Side-chain replacements in a minibinder for a mycobacterial polyketide cyclase / dehydrase

The target was a polyketide cyclase / dehydrase family protein from Mycobacteriaceae.

Target sequence: MAVRTSRKLVIEAPPEAIMDALADVEALLSYTPAYRRVEILDRYDDGRPHHVRLAVKVLGRVDEELLEFRWGPDWLVWDAAQTKQQYAQHVEYTLRPDHVGTSTTVTVDVTVEPDSLIPDYFIKRAGKTIIDAANEGLRQRVLRGKASDQPE

Starting binder sequence: SFSELFKEFFFELLKEVYGMSEGEVDLLKDKFKNVKPEEFTLQIDIEYDPNNPDAEPLFRYNGGPRMTFDELIELLRQ

This is the structural model for those sequences.
Amino acid sequence: MAVRTSRKLVIEAPPEAIMDALADVEALLSYTPAYRRVEILDRYDDGRPHHVRLAVKVLGRVDEELLEFRWGPDWLVWDAAQTKQQYAQHVEYTLRPDHVGTSTTVTVDVTVEPDSLIPDYFIKRAGKTIIDAANEGLRQRVLRGKASDQPE
Amino acid sequence: SFSELFKEFFFELLKEVYGMSEGEVDLLKDKFKNVKPEEFTLQIDIEYDPNNPDAEPLFRYNGGPRMTFDELIELLRQ
């Protein structure tokens, strides 16, 4: 059965800064504890990651995922190939700036088709926790990058 | 087996879903260290809807009344 989760976070930065931070996929290891290993397999001509191998630990179990990324100016989408613990995974990041352009609402939409004995309720709850941690870590990384650009 | 999976999975829920510290989880693990998985699933019974991922599971402790996970954890901290 498909398990769908949607989470939102406001980051006080323009979309371009957030998209650049999302492209730095190796940084996920520094702020998302569930991610154990990240490997960029190849990149598009503009340098953005195309295929990424990811090891993720969820509820005590490690899964190896092969992700295919697709990029727009204010969105990111990836799909995971089938693994031993899930038939499919689809993730969408959508960025919507405020009217002033100084803050951006980041929406993360995740769909997973689990292949597991763990009840779907708990898979959904664990997914929310992982997404929230990743989003807050992304926010902190973006804001640190913004602060280091300030005169001091 | 399900019993072995359930016992291990229960403690992972405490950490990953409910944000309990590693130290507090270890104390609860120690409380159940001599409880075999089959007995664990008798002491802590989970009722969930396999067709609805939004329906919150309920628990019984030693055949008692239905309770939420938070109520169960408060009871176990006694």

All structures and binding outcomes here were computed rather than measured.

Trial 1. The binder received alanine in place of Val17, in its first helix, and glycine in place of Ala55, in a loop. Computed binding went down, and the starting design remained the incumbent. Val17 had rested against the target's helical Arg125 and Ala126, while Ala55 only grazed target Tyr121. The variant could not be placed reliably, so the shorter side chain and the more flexible loop were both possible causes.

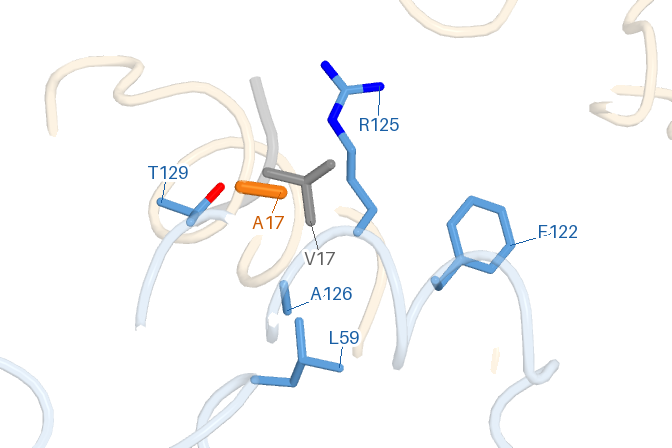
Alanine in place of Val17 near target Arg125 and Ala126, with the old side chain gray, the new one orange and target residues blue. Dashes in these pictures mark polar contacts in a single prediction; a bond that most other predictions lack is treated as absent in the text.

Trial 2. Tryptophan in place of Glu12, in the first helix, gave a predicted loss and was dropped. The glutamate had lain along the target loop at Leu59 and Gly60. No dependable arrangement emerged with tryptophan, whose rigid double ring may have been too bulky there.

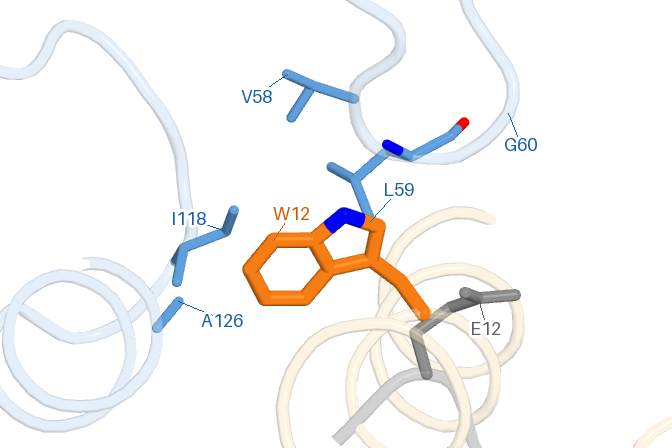
Tryptophan in place of Glu12, beside target Leu59 and Gly60.

Trial 3. With leucine in place of Ala55 and arginine in place of Glu56, both in a binder loop, the design came out behind in the prediction. Glu56 had leaned on target Tyr121, which Ala55 brushed. Reversing a charge near the target's Lys124 and Arg125 could have been unfavorable, but the variant's position was uncertain and leucine might also have contributed. Neither was kept.

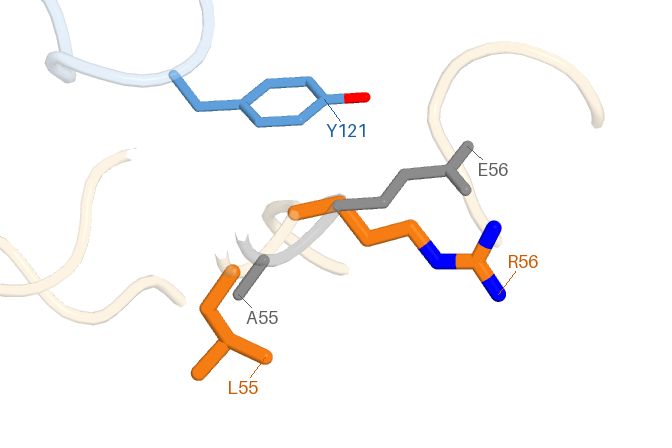
Leucine in place of Ala55 and arginine in place of Glu56, near target Tyr121.

Trial 4. Lysine went in place of Leu13, in the first helix, and aspartate in place of the loop residue Pro53. The modelled interface deteriorated sharply, and the incumbent stood. Leu13 had nestled against target Leu59 and Phe122, and Pro53 against target Asp120. With no trustworthy complex to inspect, chemistry offered two suspects: a charge on a hydrophobic patch, and an acid beside another acid.

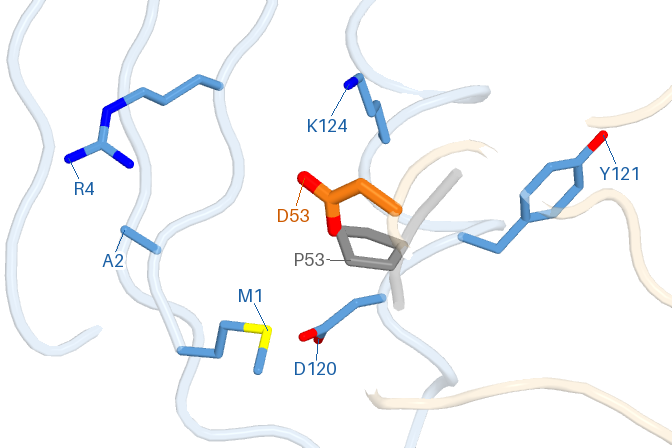
Aspartate in place of Pro53 near target Asp120 and Lys124, with the variant superimposed on the incumbent's pose.

Trial 5. Alanine in place of Asn51 and histidine in place of Pro53, in the same binder loop, left computed binding essentially unchanged, and the incumbent stayed. Asn51's faint touch on target Met1 disappeared, while histidine met target Asp120 as proline had. Neither original side chain seemed essential.

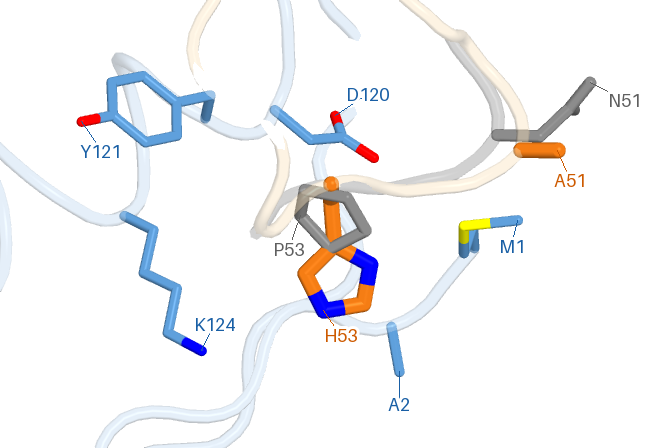
Alanine in place of Asn51 and histidine in place of Pro53, near target Met1 and Asp120.

Trial 6. Tyrosine in place of Glu16, in the first helix, together with glutamine in place of the loop residue Asp54, was expected to reduce affinity and was set aside. Glu16 had hydrogen-bonded to the backbone of target Leu59 and Gly60, and through its own backbone to target Thr129. Asp54 had formed a salt bridge with target Lys124, which neutral glutamine could not reproduce. The variant found no convincing fit, and the two effects could not be separated.

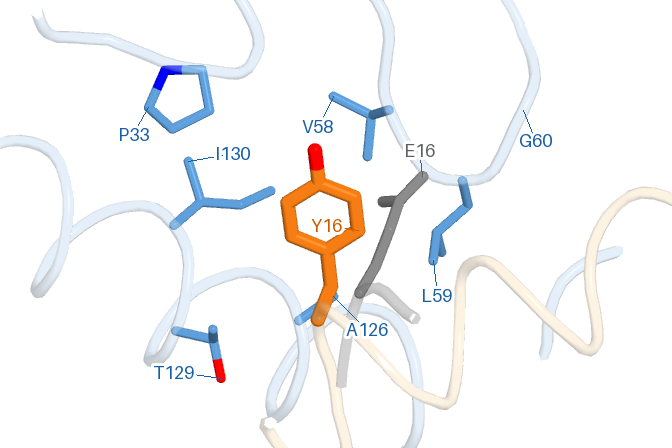
Tyrosine in place of Glu16, near target Leu59, Gly60 and Thr129.

Trial 7. Arginine in place of Phe59, in the binder's second strand, brought a large predicted loss and was discarded. The phenylalanine had only skimmed target Phe122, so its direct contact hardly explained the result. No reliable complex formed in the prediction; perhaps the ring supported the binder's fold, or a charge was unwelcome beside the target's aromatic residues.

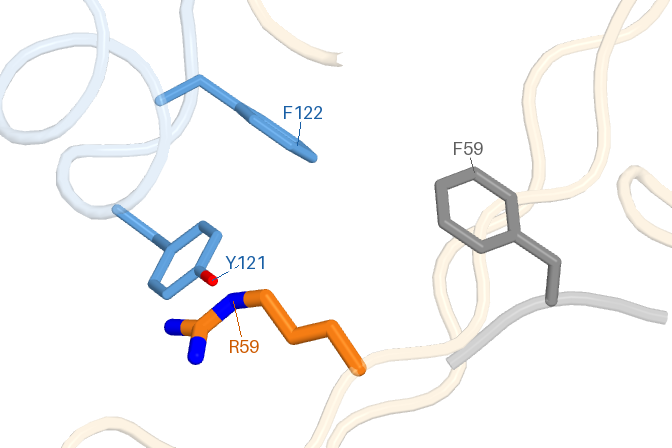
Arginine in place of Phe59 near target Tyr121 and Phe122, with the variant overlaid on the incumbent's pose.

Trial 8. The first helix took tyrosine in place of Phe2 and phenylalanine in place of Glu8. Computed binding went up, and this design became the incumbent. Neither position had made a lasting contact before; now Tyr2 lightly touched target Leu117 and Pro119, and Phe8 grazed target Leu59. The binder also shifted, bringing its Phe6 against target Pro119 and Phe122, and its Phe9 against target Arg61. Binder Glu16, Tyr48 and Pro53 gave up their respective contacts with target Thr129, Pro119 and Asp120. The new seating probably mattered more than the light touches themselves.

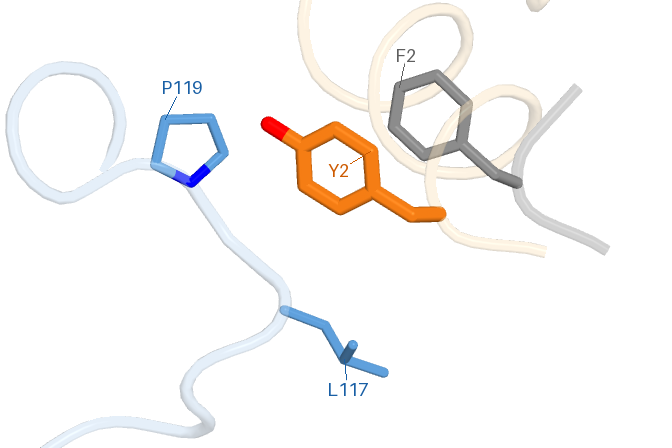
Tyrosine in place of Phe2, near target Leu117 and Pro119.

Trial 9. With valine in place of the loop residue Tyr48, the modelled interface deteriorated, so tyrosine stayed. In the incumbent it had lain against target Tyr121 and hydrogen-bonded to that residue's backbone. Valine, short and lacking a hydroxyl, did neither. Binder Phe69 also lost target Tyr121, and binder Asp70 lost its salt bridge to target Arg125, suggesting that Tyr48 steadied this whole side of the interface.

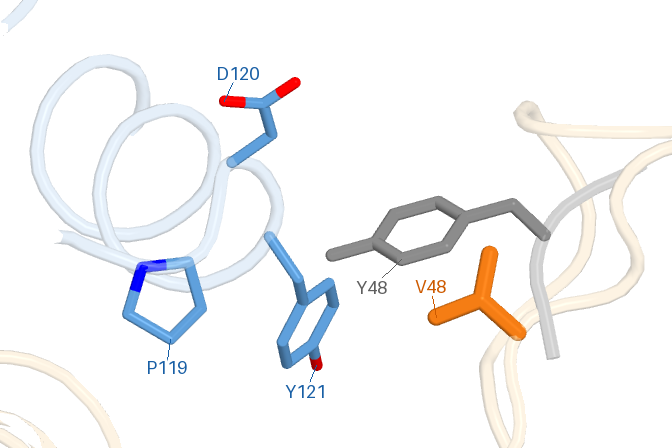
Valine in place of Tyr48, near target Pro119, Asp120 and Tyr121.

Trial 10. Leucine in place of Phe9 and glycine in place of Phe10, both in the first helix, came out far behind in the prediction and were abandoned. Phe9 had reached target Leu59, Arg61, Ile118 and Phe122, and Phe10 had also pressed on Phe122. The variant had no well-defined placement. Removing both rings probably hollowed out the hydrophobic face, and glycine may have weakened the helix.

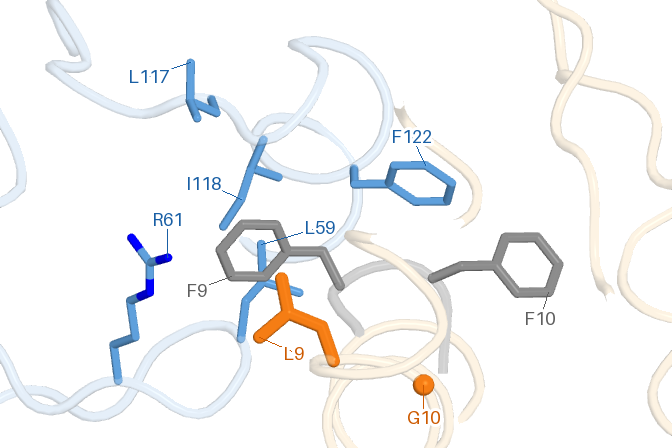
Leucine in place of Phe9 and glycine in place of Phe10, near target Leu59, Ile118 and Phe122.

Trial 11. Phenylalanine in place of Leu13, in the first helix, produced a predicted gain and entered the incumbent. The ring kept leucine's contacts with target Leu59, Phe122 and Arg125, though not Ala126. Binder Leu5, Phe8 and Val17 gained contacts with target Ile118, Gly60 and Ala126, respectively. Meanwhile binder Glu56 lost a hydrogen bond to target Tyr121 and a salt bridge to target Lys128, and binder Asp70 lost its bridge to target Arg125. Fuller nonpolar packing apparently outweighed those polar links.

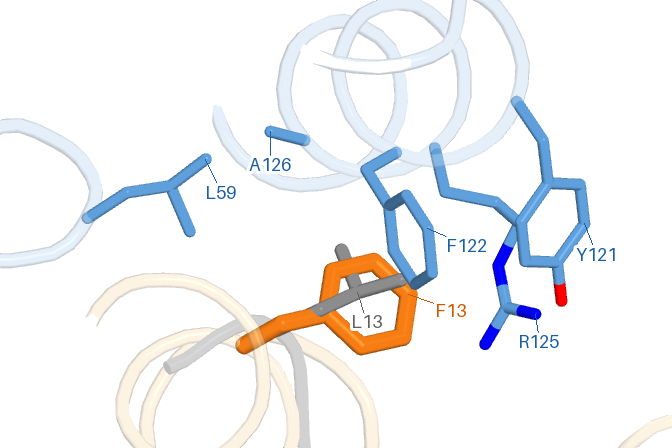
Phenylalanine in place of Leu13, among target Leu59, Phe122 and Arg125.

Trial 12. In the first helix, methionine went in place of Tyr2 and isoleucine in place of Phe9. The modelled interface improved, and both were carried forward. Met2 touched target Leu117, and Ile9 touched target Leu59 and Ile118, just as their predecessors had. The contacts therefore did not explain the gain, but neither position evidently required a ring.

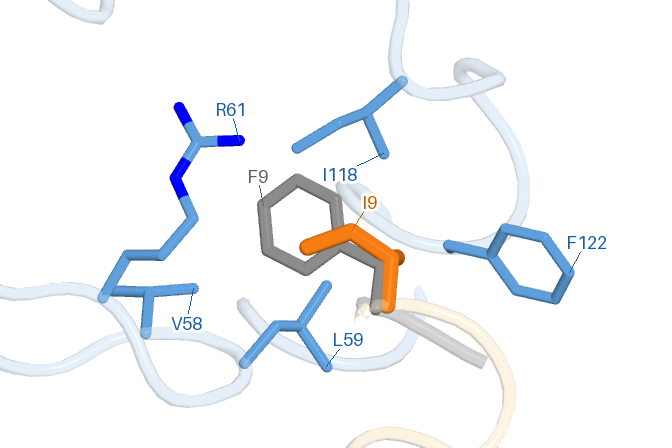
Isoleucine in place of Phe9, near target Leu59 and Ile118.

Trial 13. Isoleucine in place of Leu5, in the first helix, and methionine in place of Phe59, in the second strand, sent computed binding steeply down, leaving the incumbent unchanged. Leu5 had met target Arg61, whereas isoleucine held no consistent contact. Met59 still reached target Tyr121, as Phe59 had, but binder Phe6 lost target Pro119 and binder Phe13 lost target Tyr121. Either altered shape could have disturbed the neighboring packing.

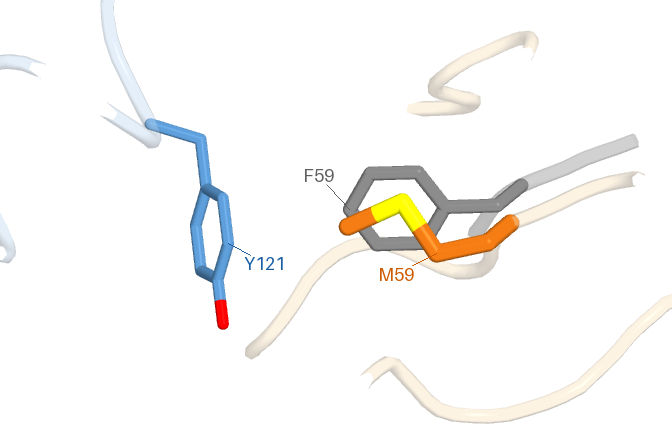
Methionine in place of Phe59, beside target Tyr121.

Trial 14. With aspartate in place of Val17, in the first helix, and tyrosine in place of Leu58, in the second strand, the design came out ahead in the prediction and became the incumbent. Valine had touched target Arg125 and Ala126; aspartate kept Ala126 and hydrogen-bonded to target Thr129. Binder Ile9 gained target Phe122, while binder Glu16 lost its hold on target Leu59 and Gly60. Position 58 stayed clear of the target. The new hydrogen bond, which neither valine nor the earlier alanine side chain could offer, was a plausible benefit, although an indirect effect of Tyr58 remained possible.

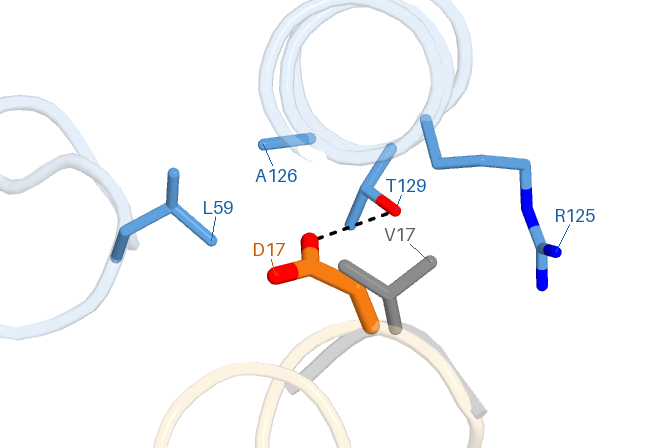
Aspartate in place of Val17, near target Arg125, Ala126 and Thr129.

Trial 15. Leucine in place of Phe10, in the first helix, and leucine in place of the loop residue Glu56 were expected to reduce affinity greatly, and neither was retained. Leu10 still met target Phe122, while Leu56 kept a marginal contact with target Tyr121 but lost an equally faint one with Arg125. Such small differences left the size of the drop unexplained, though ring-to-ring packing or the negative charge may have mattered.

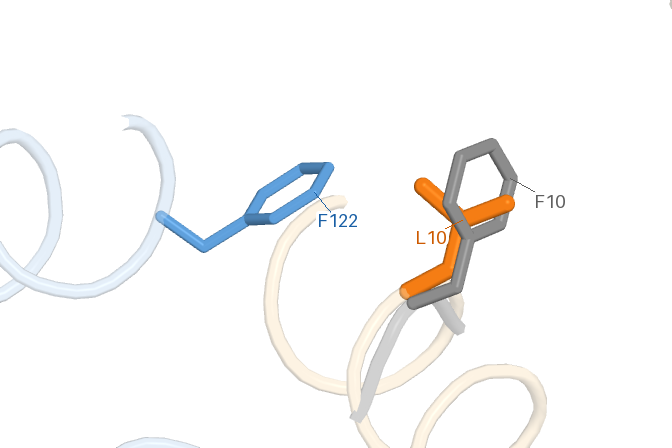
Leucine in place of Phe10, beside target Phe122.

Trial 16. The first helix received leucine in place of Ile9 and tyrosine in place of Phe13. A large predicted loss followed, and the incumbent held. Ile9 had fitted against target Leu59, Ile118 and Phe122, and Phe13 against target Leu59, Tyr121, Phe122 and Arg125. The variant could not be positioned with confidence. Tyrosine may have buried an unpaired hydroxyl, or leucine's different branching may have fitted poorly.

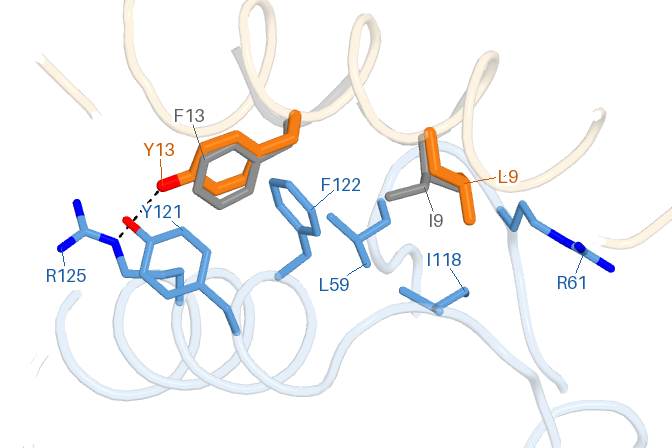
Leucine in place of Ile9 and tyrosine in place of Phe13, among target Leu59, Ile118, Tyr121 and Phe122.

The best design overall came from trial 14 and carried Met2, Phe8, Ile9, Phe13, Asp17 and Tyr58. Its predicted binding was far better than the starting design's, and its interface was modelled with confidence.

Final binder sequence: SMSELFKFIFFEFLKEDYGMSEGEVDLLKDKFKNVKPEEFTLQIDIEYDPNNPDAEPYFRYNGGPRMTFDELIELLRQ

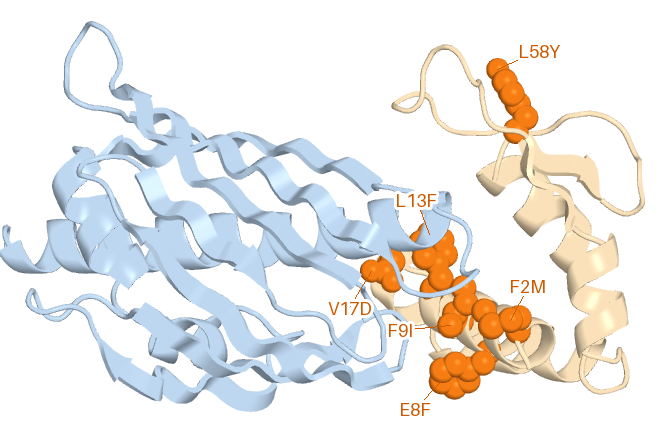
The whole final complex, with the target pale blue, the binder pale orange and side chains that differ from the start as orange spheres.

The predictions favored a hydrophobic helical face covering target Leu59, Ile118, Pro119 and Phe122. Binder Phe6, Ile9, Phe10 and Phe13 formed its center, with phenylalanine preferred over leucine at 13, and Met2, Leu5 and Phe8 extended it to target Leu117, Arg61 and Gly60. Binder Tyr48, Pro57, Phe59 and Phe69 surrounded target Tyr121. Polar links completed the interface: binder Tyr48 to the backbone of target Asp120 and Tyr121, Asp17 to target Thr129, and Asp54 to target Lys124.

On single replacements, the predictions argued against tryptophan at binder position 12, valine at 48 and arginine at 59. Less certainly, because the evidence came from pairs, they discouraged leucine at 9, lysine or tyrosine at 13, smaller side chains at 10, and removal of the acids at 54 and 56.